# Pocket and rim: designing a minibinder for a cupin domain

This site on a cupin type-2 domain-containing protein poses a problem of mixed chemistry. Its strands form a pocket where aromatic Y38 and F60 sit alongside H34 and charged E58. The loops at the rim offer hydrophobic I116, L118 and P119, but also charged R48, R56, K113 and D115. A binder has to cover the greasy surfaces without stranding the polar groups.

Target sequence: MGYHHLDPEDLPETEDYPCDRRGISDAAELHTLHAATYEMAPGEQLPRTYHYHQQREELFYVVSGTLRVETPEREFVVPAGDVFVAEPESPHRAFNPADAAESVKVLGVGAPKTDIALPYDADG

Starting binder, 66 residues: MSEEFEKVKKILEENPEIKEIKEDFAEKHGLGDDEEELYKVMAQLLENAGNDPEKIREYAEMYDDI

Predicted starting complex, target first:
Amino acid sequence: MGYHHLDPEDLPETEDYPCDRRGISDAAELHTLHAATYEMAPGEQLPRTYHYHQQREELFYVVSGTLRVETPEREFVVPAGDVFVAEPESPHRAFNPADAAESVKVLGVGAPKTDIALPYDADG
Amino acid sequence: MSEEFEKVKKILEENPEIKEIKEDFAEKHGLGDDEEELYKVMAQLLENAGNDPEKIREYAEMYDDI
């Protein structure tokens, strides 16, 4: 049994990550949830790769700015206050376009935590 | 210890470069050497990348992706 009150701004930045990622689930030592905050300057992306998971369900709550999500079906435009959900086996790449007027901040959550990312080759 | 974990241990004993990747991964993510989560990750890496250290390393670097 345990409780955590965390300010993501006090957490260490994730090294060599394409945006400002602050690992919540790592700091709280969670085993089921993967959770982090992501802040993307114009031109940055949320993941390292355009990828999918075999079992993990993922949810992105947009705190501020407007998130773009590239998928094989289409590009989604997700404004602040909205949620984007990726089912298992659903390739995606969340990003902030280079011509954006502002940064995008997202709370990203996924379960199960232990489910690796697999690359998707979108001819990119 | 599960049968899956014993299979992973055998592969690591036979493949020192892959064992080094496991150790580096464990240190990076704050996991113990015998922790169940670490062996689940290694099993997934081996299943999807094969016993290829370069491909295992590539996929391990993607672990933080969401």

Every structure and outcome here is computed, and none has been tested by experiment. Each variant is made from, and compared with, the best design so far, called the current lead.

## The helices along the rim

Binder Y63, in helix 4, rests against target I116. Is the Y63M variant predicted to be a poorer binder than the starting design?

Prediction: Yes, a poorer binder, so the lead stands. No reliable pose emerges, which leaves the new contacts unknown. Flexible methionine may be a poor substitute for the broad tyrosine ring.

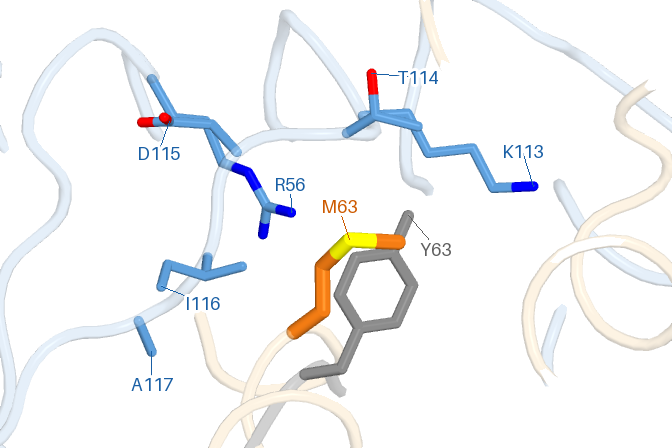
Y63M near target K113, I116 and A117, with the old side chain gray, the new one orange and target residues blue. In every panel, a dashed line is a polar contact in that particular model; the description keeps to bonds found in a majority of the models.

Binder N48, in helix 3, touches target L118. What happens to computed affinity when N48M is introduced?

Prediction: Affinity falls, and the change is dropped. The pose is too uncertain to explain why, but a greasier side chain beside a leucine is no guarantee of improvement.

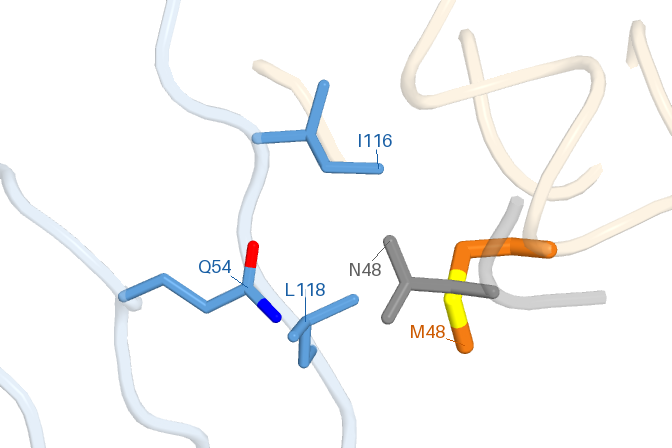
N48M with target Q54, I116 and L118.

Binder E61, in helix 4, hydrogen-bonds through its backbone to target R48. Would E61I be expected to hurt how the binder sticks?

Prediction: No, likely no real effect, and the lead keeps E61. Isoleucine makes the same backbone bond, which probably explains the tolerance, although binder Q44 and I66 lose hydrogen bonds to target D115 and H51, respectively.

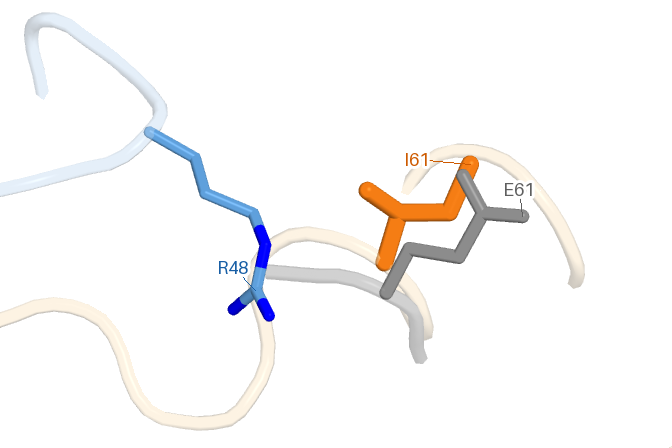
E61I beside target R48.

## The binder's tail

Binder D65, in the C-terminal tail, nestles against target P47, R48 and H51. It hydrogen-bonds to T49 and the R48 and T49 backbone, while its own backbone bonds to H53 and R56. Is D65Y modelled as a poorer binder?

Prediction: Yes, far poorer, and it is discarded. No dependable pose is found. A small carboxylate suits a cradle of backbone NH groups, where a bulky ring probably cannot fit.

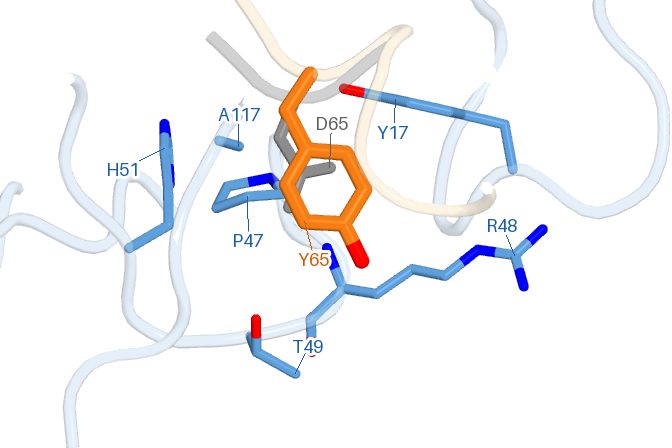
D65Y among target P47, R48, T49 and H51.

Binder I66 fills the target pocket, touching H34, Y38, E58, F60, G108 and V109, with a backbone bond to H51. How does predicted affinity respond to I66Q?

Prediction: Affinity rises, and this variant becomes the current lead. Glutamine keeps the packing except at V109, hydrogen-bonds to Y38 and the H34 backbone, and adds a bond from its own backbone to H92. Its unbranched stem and polar tip may both suit this partly polar cavity.

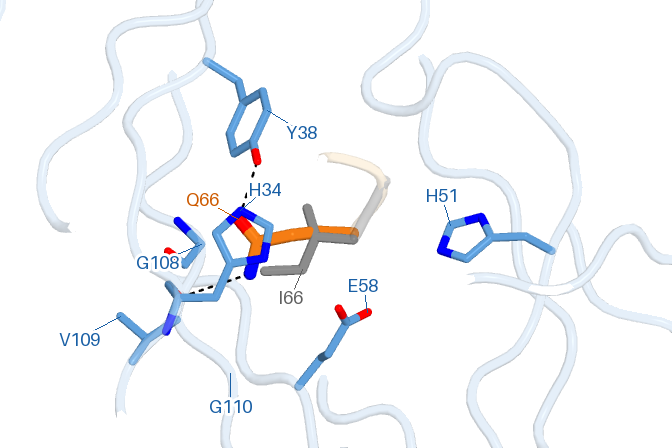
I66Q with target H34, Y38, H51 and E58.

Binder D64, in the tail, leans on target R21 and lies near the like-charged D26. Should D64P be expected to hurt binding?

Prediction: Yes, it should hurt badly, so D64 stays. Proline still touches R21, but binder Y63 leaves target I116 and binder Q66 loses its bond to the H34 backbone. The rigid ring probably distorts the tail, outweighing any relief from charge repulsion.

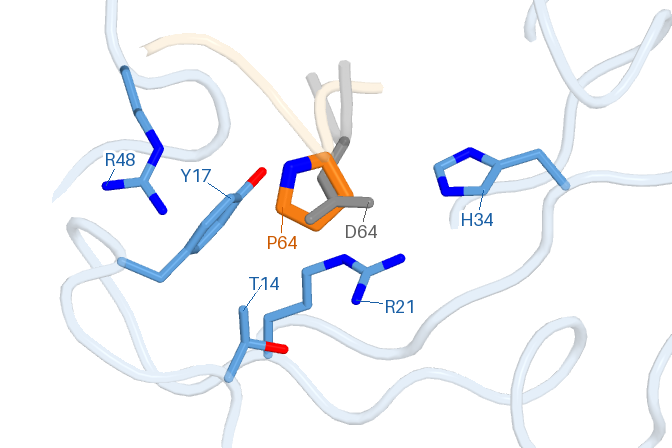
D64P near target R21, H34 and R48.

## Helix 3 and the loop before it

Binder Q44, in helix 3, lies against target D115 and I116, hydrogen-bonding to D115 and the I116 backbone. Does Q44F give a poorer predicted binder?

Prediction: Yes, a poorer one, and it is not kept. Phenylalanine contacts D115, I116 and L118 but cannot make those hydrogen bonds. The extra packing apparently fails to compensate.

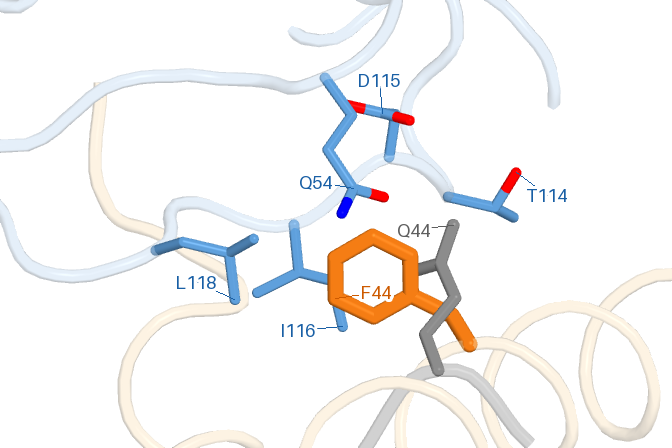
Q44F against target D115, I116 and L118.

Binder V41, also in helix 3, only grazes target T114 and I116. What does V41I do to modelled affinity?

Prediction: Affinity rises, and I41 joins Q66 in the current lead. Isoleucine itself still makes only glancing contact. However, binder Q44 trades its D115 bond for one to the T114 backbone, and binder Y63 gains a backbone-to-backbone bond with target A117. The larger side chain may help indirectly, by adjusting how the helices sit.

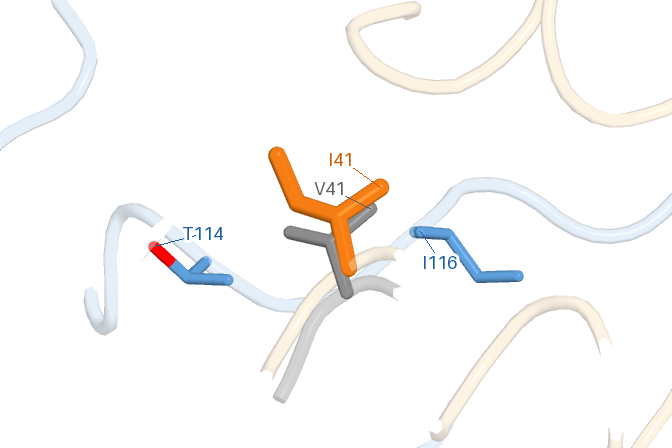
V41I beside target T114 and I116.

Binder E37, in helix 3, now forms a salt bridge with target K113, while Q66 occupies the pocket and bonds to Y38. Would E37T together with Q66Y be predicted to hurt?

Prediction: Yes, severely, and neither is kept. There is no trustworthy pose. Threonine cannot form the salt bridge and tyrosine may overfill the pocket, but their effects cannot be separated.

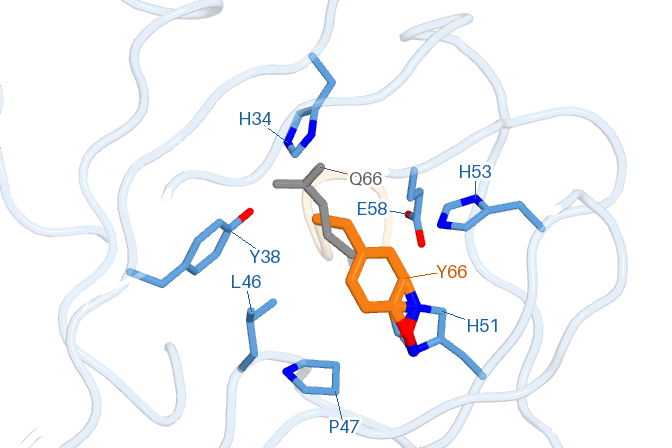
Q66Y with target H34, Y38, H51 and E58.

Binder D34, in the loop before helix 3, has no lasting contact with the target. Is D34S a poorer binder in the model?

Prediction: No, an equivalent binder, and the lead is unchanged. Serine makes no lasting contact either, so the lost charge probably matters little.

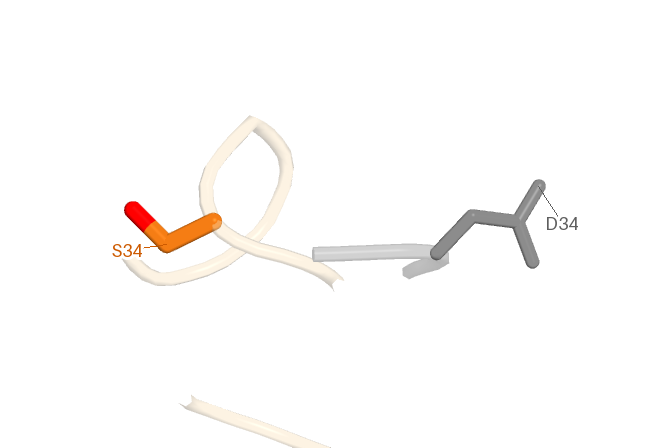
D34S, with the old binder laid onto the new pose and no target residue close enough to draw.

## Helix 4, the rim and the pocket

Binder N48 touches target L118, and binder M62, in helix 4, spans T49, A117, L118 and P119. What happens to computed affinity when N48Y and M62Y are introduced together?

Prediction: Affinity holds steady, and the pair is not adopted. Y48 reaches Q54, I116 and L118. Y62 contacts R48, T49 and P119 but gives up A117 and L118, and binder D65 loses a bond to T49. Gains and losses may cancel.

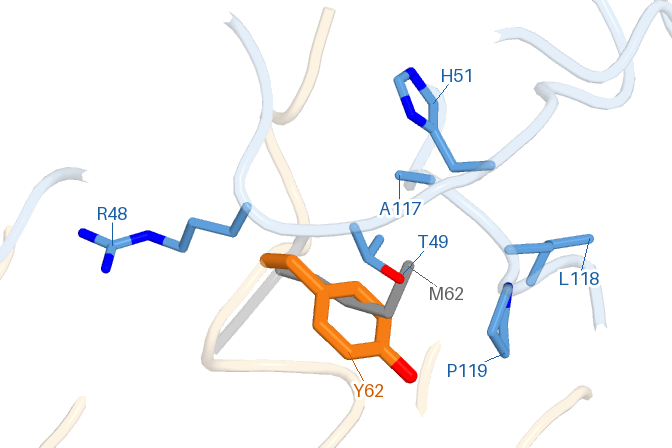
M62Y among target R48, T49, L118 and P119.

Binder Q66 packs in the pocket and hydrogen-bonds to target Y38. Would Q66L be expected to weaken the binder's hold?

Prediction: Yes, it should hurt, so Q66 remains. Leucine keeps the backbone bonds to H51 and H92 and adds contact with V109, but loses the Y38 bond. The salt bridge from binder E37 to K113 also disappears. Like isoleucine, leucine is branched and nonpolar, and either property could be the drawback.

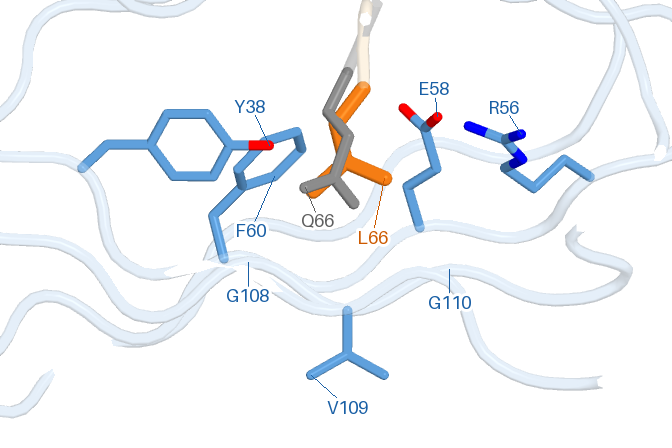
Q66L with target Y38, E58, F60 and V109.

Binder Y63 rests on target I116 and pairs its backbone with A117. Is Y63R predicted to be a poorer binder?

Prediction: Yes, much poorer, and it is set aside. Arginine still touches I116, but the A117 bond is gone and its positive charge sits near target K113. Repulsion probably compounds the loss of the ring.

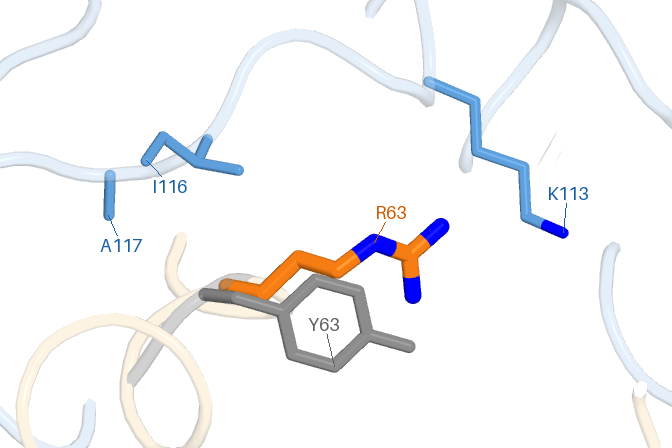
Y63R near target K113, I116 and A117.

Binder I41 skims target T114 and I116, while Y63 engages I116 and A117. How does modelled affinity respond to I41L with Y63L?

Prediction: Affinity falls sharply, and the lead stands. L41 meets T114, while L63 contacts T114, D115 and I116 and bonds through its backbone to R56. The A117 bond and the E37 salt bridge are lost. The result fits a preference for tyrosine at 63, though neither change is isolated.

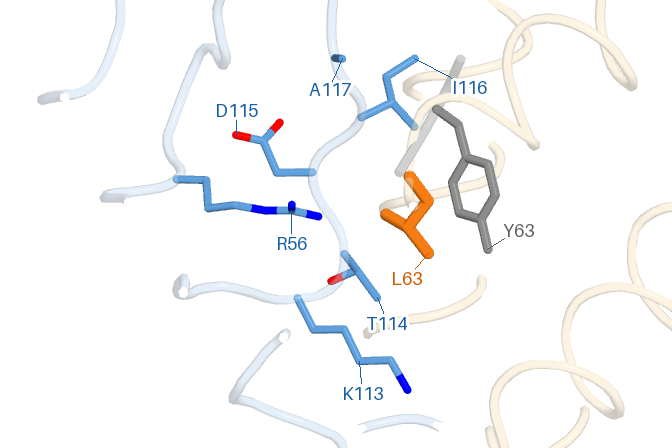
Y63L with target R56, T114, D115 and I116.

Binder G32, in the loop before helix 3, makes no steady target contact, while Q66 sits in the pocket, bonded to Y38. Would G32N with Q66M be predicted to hurt?

Prediction: No, it should help, and both enter the current lead. N32 has no steady contact either. M66 gives up the Y38 and H92 bonds but keeps the packing and the H51 bond, and reaches V109. An unbranched hydrophobic chain may fit especially well, but this pair alone cannot assign the credit.

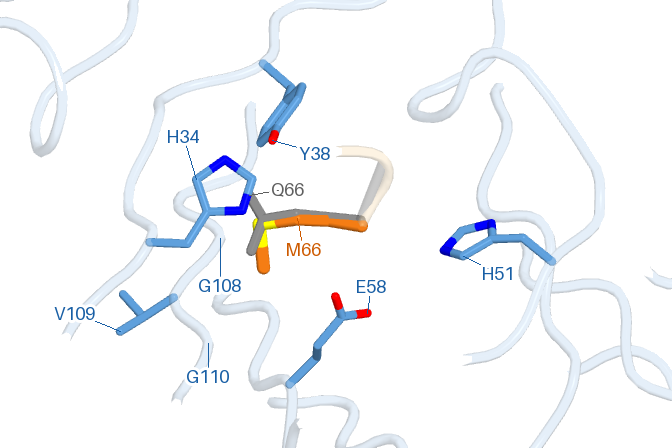
Q66M with target Y38, H51, E58 and V109.

Binder D64 now only brushes target R21, H34 and R56, and M66 fills the pocket. Is the variant with D64P and M66Q a poorer predicted binder?

Prediction: Yes, far poorer, and both are dropped. P64 contacts T14 and R21. Q66 shifts, bonding through its backbone to R21, H34 and Y38 instead of H51, and binder Y63 loses I116 and A117. As before, proline probably misdirects the tail.

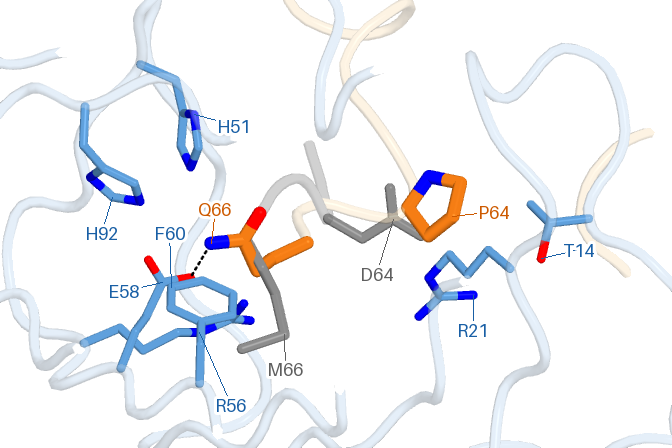
M66Q and D64P with target T14, R21, E58 and F60.

Binder M66 lines the pocket as far as target V109. What happens to computed affinity with M66Q alone?

Prediction: Affinity falls, so M66 stays. Glutamine restores the bonds to Y38, H92 and the H34 backbone but loses V109. Because binder N32 is present in both designs, this isolates methionine's advantage: its packing seems to outweigh glutamine's hydrogen bonds. The smaller loss than with D64P included also implicates proline.

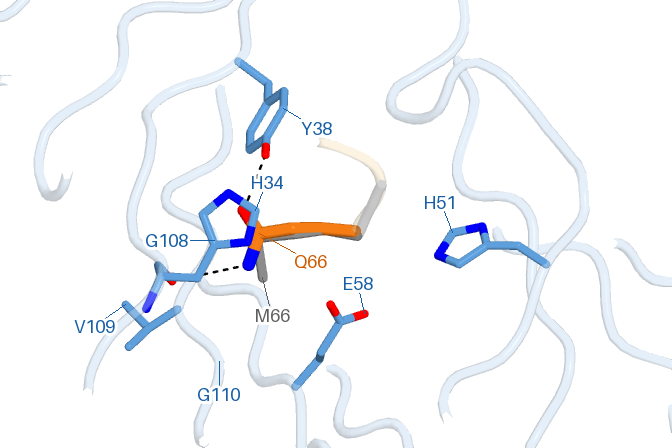
M66Q with target H34, Y38, E58 and V109.

## The whole interface

The best design carries G32N, V41I and I66M. It is predicted to bind far better than the start, and its interface is modelled with confidence.

Final binder: MSEEFEKVKKILEENPEIKEIKEDFAEKHGLNDDEEELYKIMAQLLENAGNDPEKIREYAEMYDDM

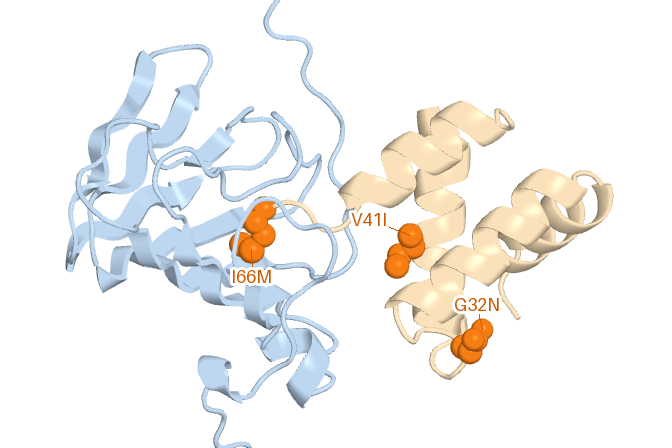
The final complex, with the target pale blue, the binder pale orange and side chains that differ from the start as orange spheres.

In the pocket, the predictions favor a flexible, unbranched side chain at binder position 66: methionine first, then glutamine, ahead of branched isoleucine or leucine. They also favor small, acidic D65 against the target's P47–H51 loop.

Along the target's K113–P119 loop, they favor tyrosine at binder position 63, hydrogen-bonding glutamine at 44 and isoleucine over valine at 41. Binder E37 pairs with K113, and Y59 and M62 cover L118 and P119, though none of these is tested alone. Positions 34 and 61 appear tolerant, and any benefit from N32 is unproven.

The predictions argue against proline at 64, a bulky ring at 65, arginine at 63 beside target K113, and swapping polar Q44 for phenylalanine or N48 for methionine.